Interviewer: A tryptophan sits on one strand of the site we are discussing, on a cupin domain-containing protein from Myxococcales.

The target sequence is: MMTGLSFTIATELAAISDPRQARMLGDYAAHGGAMLGVIRIGVEGTNGFWERHDGGDELLVVVSGRMTMTLRPESGPDLPHDLGPGDALLIPRGVAHTARLHTPEVRLLFVTPREGNAAWTDHPEGKRRH

The starting minibinder, 85 residues long, is: MKRVRGYSPELGMEIIVDEKEEYVEFNNVPPYVTGAELRYIGKGMSEYLVENGIIKSLPKLFRNSKLKVDPEEVAAKYDLEVEDI

In silico complex, binder last:
């Protein structure tokens, strides 16, 4: 099942038994490159919005705060990922996603494709517009 | 009903306000443009369109929003095209 990956970084580090080998957590790809940044998001900046990145994968790392990131693949059920400090999420290219904050603010590090990014308000009829 | 497309030369970003489906969509969003900024732009544009009689009411997301925006300032940054739908 590969519609999105979340993990606790410290847990994944603790699972390394051979320090001569890296523990691989997934693949990241972005056509046309990616931008690396940090962001403080609040309820006003997330609730009621959906995003999709057609240019590649997005990596998010939660520095502080707590949220649920829901992934909506083109078929099948929504996939919620609960994220807190030290958790990361790999959002696959083309998968719609939306955040619900459980704290007033969440602070993230992000790696997001440079091009192909879209956002939209929640669909009144629950339909995917794409 | 109307569908309004706005293009920002500064951001390279498109905004779509669809009166029939009551949504706002953003395309070609630079990664550094925050959700808070998109909400400001979306509400500002929607208010501009209502104030100028182009659409009849705000999209649902913005009807109860307390966010203060400057509709004229937002709309001034976009090249607008209005389509009957």
């Amino acid at each position: 099942m590969m519609t999105g990956l979340s993990f606790t970084i410290a847990t994944e580090l603790a699972a390394i038994s051979d320090p001569r080998q890296a523990r691989m957590l997934g693949d990241y790809a972005a056509h046309g490159g990616a931008m690396l940044g940090v962001i403080r998001i609040g309820v006003e900046g997330t609730n009621g919005f959906w995003e999709r990145h057609d240019g590649g994968d997005e990596l998010l790392v939660v520095v502080s705060g707590r949220m649920t990131m829901t992934l909506r693949p083109e078929s099948g059920p929504d996939l919620p990922h609960d994220l807190g400090p030290g958790d990361a999420l790999l959002i696959p290219r083309g998968v719609a996603h939306t955040a619900r904050l459980h704290t007033p603010e969440v602070r993230l590090l992000f790696v997001t494709p440079r091009e192909g990014n879209a956002a939209w308000t929640d669909h009144p009829e629950g339909k995917r517009r794409h | 009903m109307k569908r309004v497309r706005g293009y920002s030369p500064e951001l390279g970003m498109e905004i779509i306000v669809d009166e029939k489906e009551e949504y706002v969509e953003f395309n070609n969003v630079p990664p550094y443009v925050t959700g808070a900024e998109l909400r400001y732009i979306g509400k500002g544009m929607s208010e501009y369109l209502v104030e100028n009689g182009i659409i009849k009411s705000l999209p649902k997301l913005f009807r109860n929003s307390k966010l203060k925006v400057d509709p004229e300032e937002v709309a001034a940054k976009y090249d607008l095209e209005v389509e009957d739908i």

Designer: Every structure and change in binding here is a computed prediction, not a measurement. Each round builds on the incumbent, the best design so far.

Interviewer: We begin with Y23F+L61M. The binder's Tyr23, on its third strand, rests against target Arg129, and its loop residue Leu61 against target Phe49 and Thr121. What happens?

Designer: The pair is predicted to be tolerated, without gain, so the start remains the incumbent. Phe23 only grazes the target, while Met61 keeps leucine's partners and adds target Gly48. Small gains and losses may cancel.

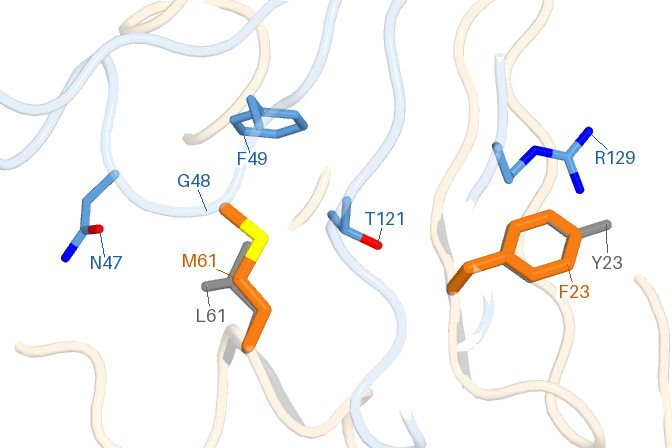
Y23F+L61M near target Phe49, Thr121 and Arg129, with old side chains gray, new ones orange and target residues blue. Dashes in these pictures mark polar contacts in a single prediction; the text counts only contacts that most of the models share.

Interviewer: And Y23Q+V24N? Next to Tyr23, the binder's Val24 lies against target Thr121 and hydrogen-bonds to it, backbone to backbone.

Designer: It is far less likely to bind, by the model, and no reliable placement emerges. Asparagine favors strands less than valine does, which may undermine the pairing, though glutamine could contribute.

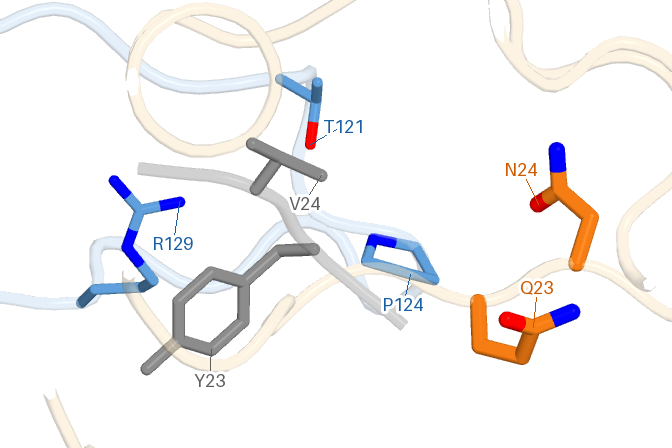
Y23Q+V24N laid onto the incumbent's pose, near target Thr121, Pro124 and Arg129.

Interviewer: What about E22F+P31Y? Binder Glu22 brushes target Thr121, and Pro31, in a binder loop, nestles against target Met35, Thr112 and Arg114.

Designer: It comes out far behind in the prediction. Of those partners Tyr31 keeps only Met35, and Phe22 scarcely reaches target Asp122. Binder Val29 also loses a hydrogen bond to target Asn117. Tyrosine may be too large for proline's niche.

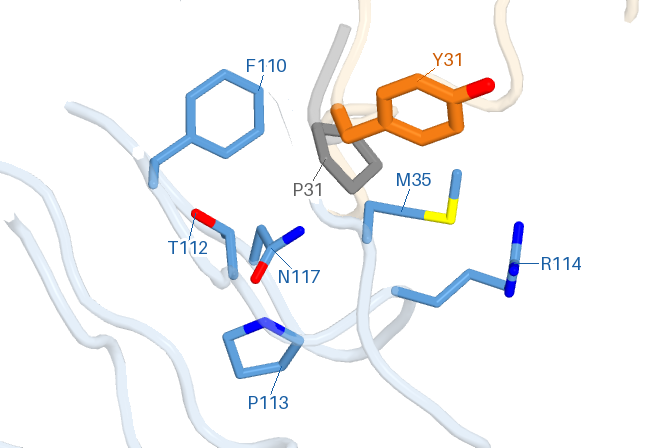
P31Y beside target Met35, Thr112 and Arg114.

Interviewer: V24D+N27W changes the valine paired with target Thr121 and a strand asparagine lightly touching target Asn117 and Ala118. How does it fare?

Designer: It is predicted to be severely damaging, leaving the binder's position uncertain. Aspartate is a poor strand former and tryptophan adds bulk, so either could be responsible.

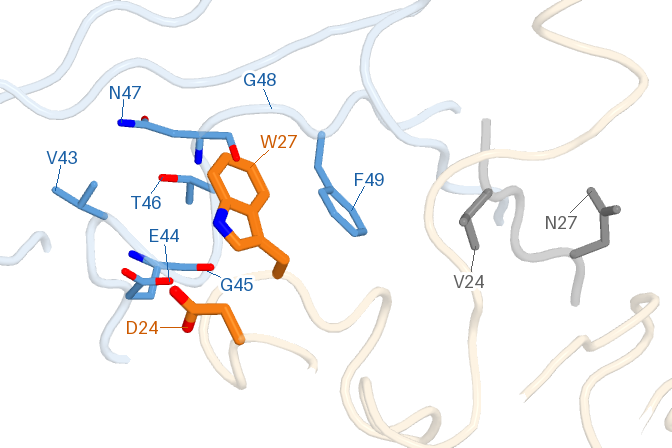
V24D+N27W superimposed on the incumbent's pose, with target Glu44, Asn47 and Phe49.

Interviewer: Take E21Y+V29S, both in binder loops. Glu21 grazes target His123, while Val29 pairs its backbone with target Asn117 and lies against it and Ala118.

Designer: Binding becomes much less likely, by the model. There is no dependable arrangement to inspect, but serine plausibly gives up nonpolar packing that supports the backbone pairing.

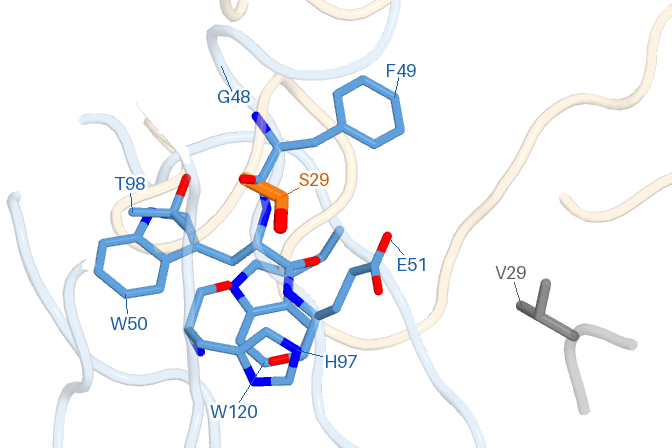
V29S overlaid on the incumbent's pose, with target Phe49, Trp50 and Trp120.

Interviewer: How about K20E+Y23H? The binder's loop residue Lys20 has no lasting target contact, and Tyr23 leans on target Arg129.

Designer: The prediction puts it level with the incumbent, which stays. Glu20 remains unengaged, His23 settles against target Trp120, and binder Glu21 gains a hydrogen bond to target His123. Tyrosine seems dispensable here.

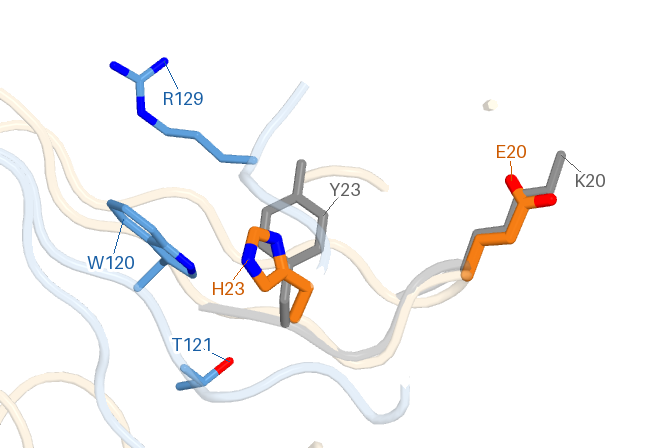
K20E+Y23H with target Trp120, Thr121 and Arg129.

Interviewer: V24T+P31Q alters the binder's partner for target Thr121 and its proline against target Met35, Thr112 and Arg114. The result?

Designer: It is predicted to destabilize the complex greatly, with no trustworthy pose. Threonine preserves valine's branched shape, so I suspect the loss of proline's rigid ring, although this round cannot separate them.

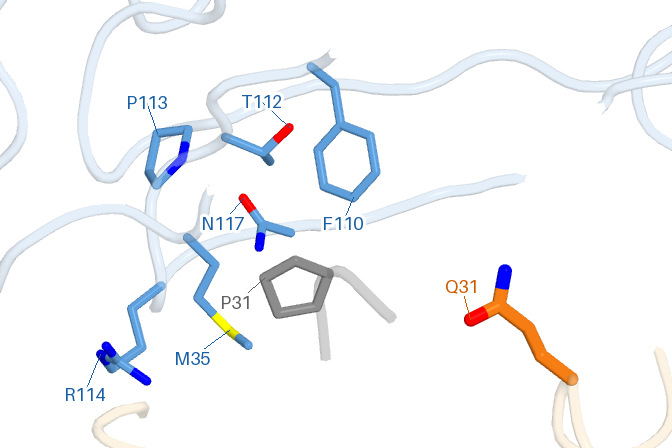
P31Q placed on the incumbent's pose, near target Met35, Thr112 and Arg114.

Interviewer: And V24S+V29F, at the binder valines that pair with target Thr121 and Asn117?

Designer: That falls far behind in the prediction, and the binder finds no convincing position. Those hydrogen bonds use the backbone, but compact, branched side chains may help hold it in place.

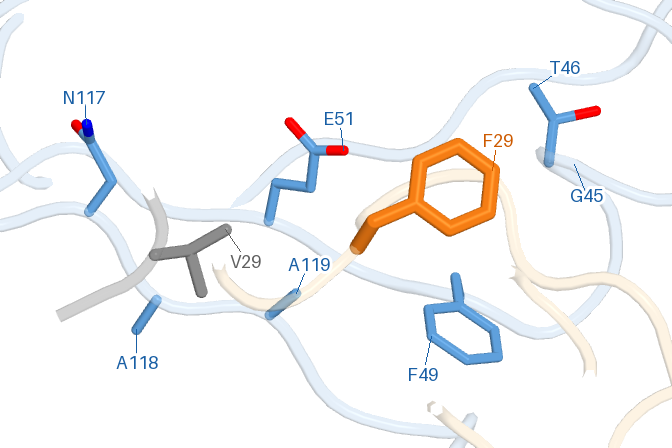
V29F laid onto the incumbent's pose, with target Phe49, Asn117 and Ala118.

Interviewer: E21V+E22I replaces binder glutamates that only skim target His123 and Thr121. What follows?

Designer: The model makes binding far less likely. The binder sits differently, with Ile22 now pairing its backbone with target Thr121 and Val21 grazing that stretch. Strand-favoring residues here may encourage a competing alignment.

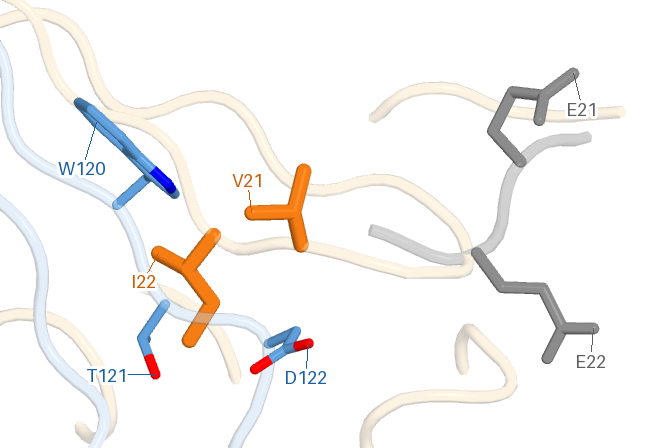
E21V+E22I near target Trp120, Thr121 and Asp122, with the old binder laid onto the new pose.

Interviewer: What about E25A+Y32W? The binder's strand residue Glu25 lies against target Trp120, and its loop residue Tyr32 against target Met35.

Designer: This comes out ahead in the prediction and becomes the incumbent, carrying both replacements forward. Ala25 only brushes target Ala119 and Trp120, while Trp32 keeps the methionine contact. A broader ring may cover methionine better, or removing a charge beside the target's tryptophan may help.

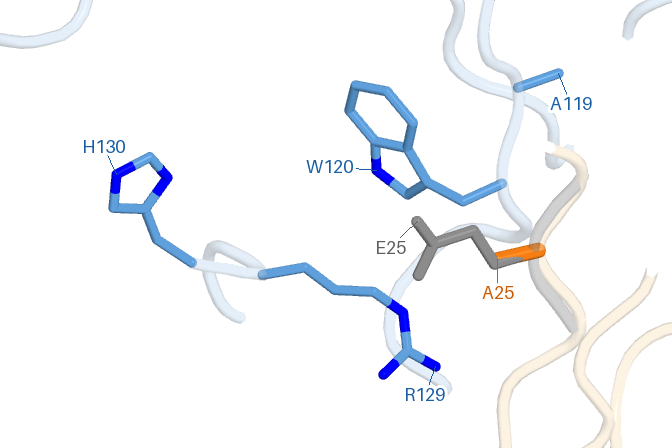
E25A beside target Ala119 and Trp120.

Interviewer: Then A25F+F26S. Beside the lightly engaged Ala25, binder Phe26 contacts target Phe49 and Ala119, pairing backbones with the latter.

Designer: The predicted damage is large. Phe25 reaches target Ala118, Trp120 and His130, but Ser26 retains only the backbone pairing. New packing next door apparently cannot make up for the missing ring.

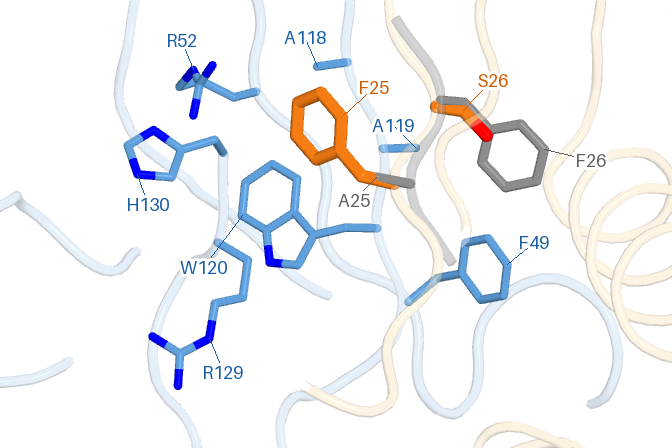
A25F+F26S with target Phe49, Ala119, Trp120 and His130.

Interviewer: And L38Q+K60E? Leu38, on the binder's first helix, touches target Phe49, and its loop residue Lys60 touches target Pro124.

Designer: That is less likely to bind, by the model. Both contacts fade to glancing ones. Glutamine probably suits an aromatic surface less well than leucine, and glutamate offers proline less hydrocarbon than lysine does.

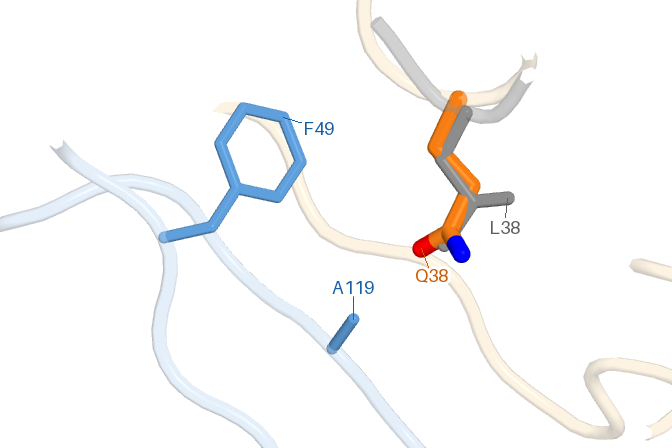
L38Q near target Phe49 and Ala119.

Interviewer: P31L+S65Y changes the proline beside target Met35, Thr112 and Arg114, plus a binder loop serine with no stable contact. Where does it land?

Designer: Far behind in the prediction, with no credible placement. Leucine is nonpolar too, so proline's shape or backbone restraint may be what matters, though Tyr65 could have its own effect.

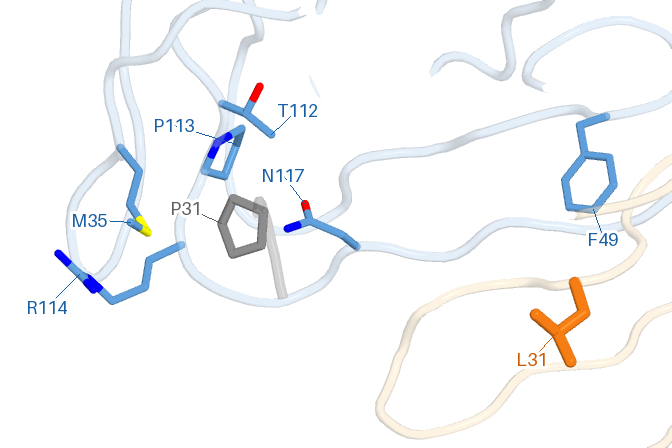
P31L overlaid on the incumbent's pose, near target Met35, Thr112 and Arg114.

Interviewer: How does V24H+F26V do, at the strand positions paired with target Thr121 and Ala119?

Designer: It is predicted to destabilize the complex strongly. The backbone pairing survives, but Val26 misses target Phe49, and binder Arg39 stops packing against target Glu44. Pairing alone appears insufficient.

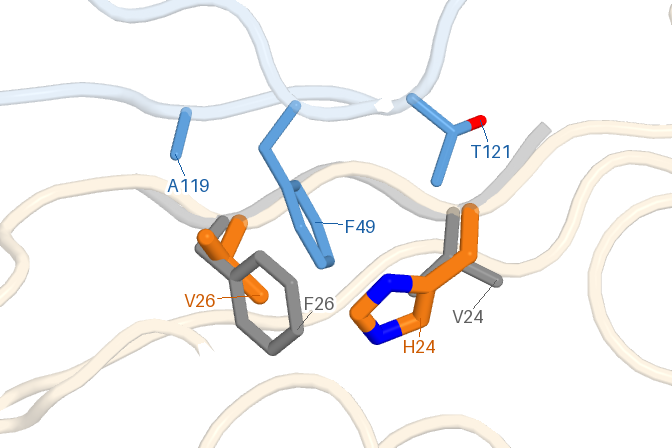
V24H+F26V beside target Phe49, Ala119 and Thr121.

Interviewer: Consider E22A+P31I. In this incumbent, binder Glu22 makes a backbone hydrogen bond to target Arg129, and Pro31 still meets target Met35, Thr112 and Arg114.

Designer: By the model, it is much less likely to bind, and its pose is unresolved. Another nonpolar substitute may fit proline's place poorly, but Ala22 could share the blame.

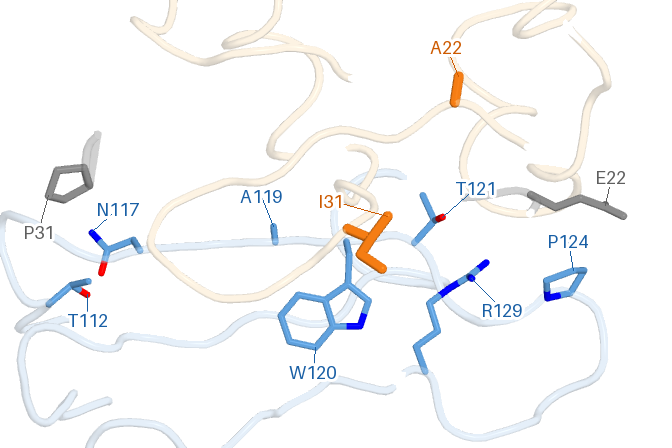
E22A+P31I superimposed on the incumbent's pose, with target Thr112, Thr121 and Arg129.

Interviewer: What of F26L+K60F, where the old residues touch target Phe49 and Ala119, and target Pro124, respectively?

Designer: It comes out behind in the prediction. Leu26 keeps the backbone pairing and target Phe49, and Phe60 keeps target Pro124. However, packing against Ala119 goes, and binder Leu38 loses Phe49. Leucine may fill the ring's space only partly.

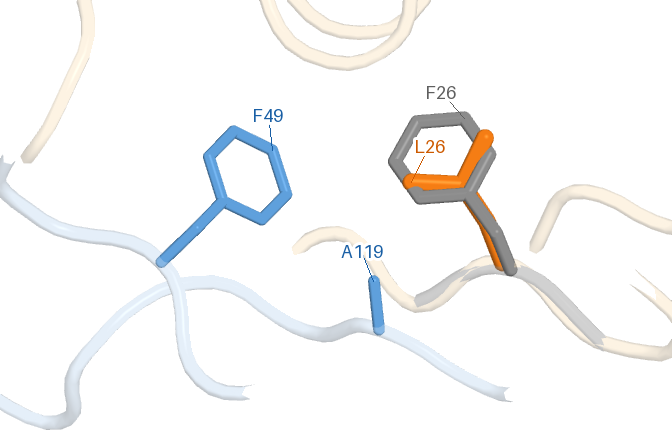
F26L with target Phe49 and Ala119.

Interviewer: And V24A+F26R, again at the partners of target Thr121 and Ala119?

Designer: That is predicted to be highly damaging. The binder slides, placing Ala24 against target Trp120 and His130, and Arg26 against target Ala118. Binder Tyr23 takes over pairing with Thr121, while Asn28 and Val29 lose theirs with target Asn117. The original side chains probably help set the alignment.

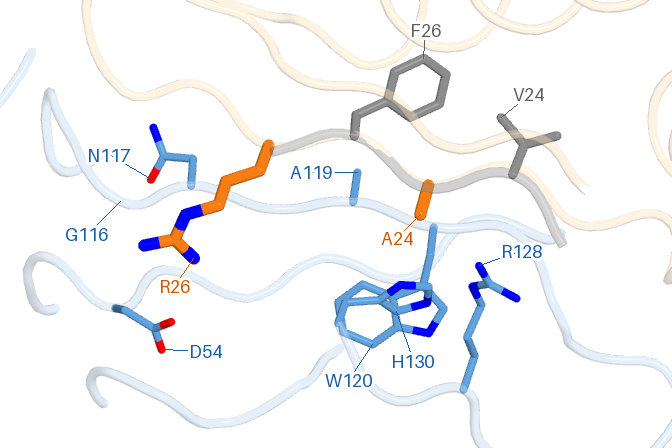
V24A+F26R near target Asn117, Ala119, Trp120 and His130.

Interviewer: What about Y23T+R39L? Binder Tyr23 rests on target Arg129. Arg39, on the binder's first helix, lies against target Glu44 and hydrogen-bonds to its backbone and that of target Asn47.

Designer: The pair is predicted to be advantageous and becomes the incumbent. Leu39 contacts target Glu44, Gly45 and Phe49, although binder Phe26 and Leu38 lose that ring. Thr23 meets target His123, and binder Glu21 gains packing and a hydrogen bond there, plus a salt bridge to target Lys127. Leucine may suit the aromatic patch, and threonine the strand, but neither is tested alone.

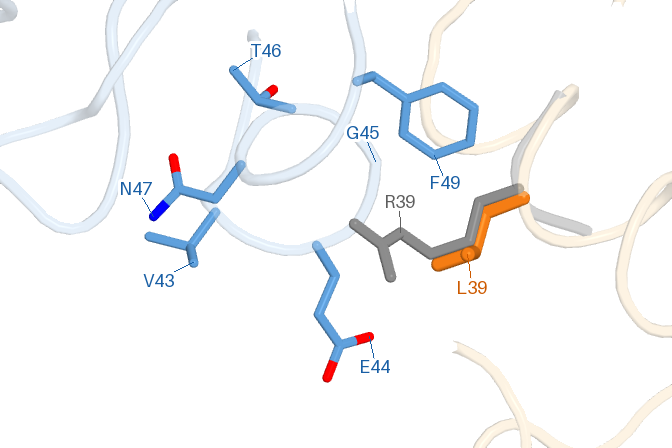
R39L beside target Glu44, Gly45 and Phe49.

Interviewer: Which design is best overall?

Designer: The one carrying Y23T+E25A+Y32W+R39L. It comes out far ahead of the start in the prediction, with a confidently modelled interface.

Its sequence is: MKRVRGYSPELGMEIIVDEKEETVAFNNVPPWVTGAELLYIGKGMSEYLVENGIIKSLPKLFRNSKLKVDPEEVAAKYDLEVEDI

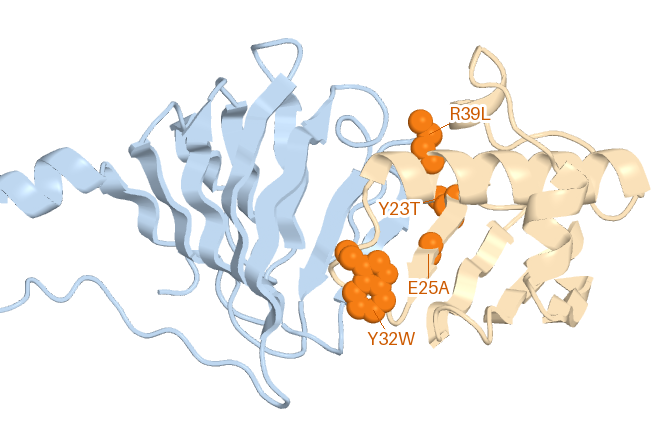
The whole final complex, with the target pale blue, the binder pale orange and side chains that differ from the start as orange spheres.

Interviewer: So what does this target want from a binder?

Designer: The predictions favor a backbone paired along target Asn117, Ala119 and Thr121, through binder Val24, Phe26, Asn28 and Val29. They favor keeping both valines and the phenylalanine, along with Pro31 against target Met35, Thr112 and Arg114. Around that core, they prefer small Ala25 together with aromatic Trp32, and Thr23 together with nonpolar Leu39 on target Phe49. Position 23 accepts several side chains, while Leu38 and Lys60 seem worth keeping.

They disfavor polar replacements for the valines, small or charged residues at 26, larger residues in place of Pro31, and a branched, nonpolar pair at 21 and 22 that may realign the strand. Because the replacements all come in pairs, each preference at a single position remains an inference.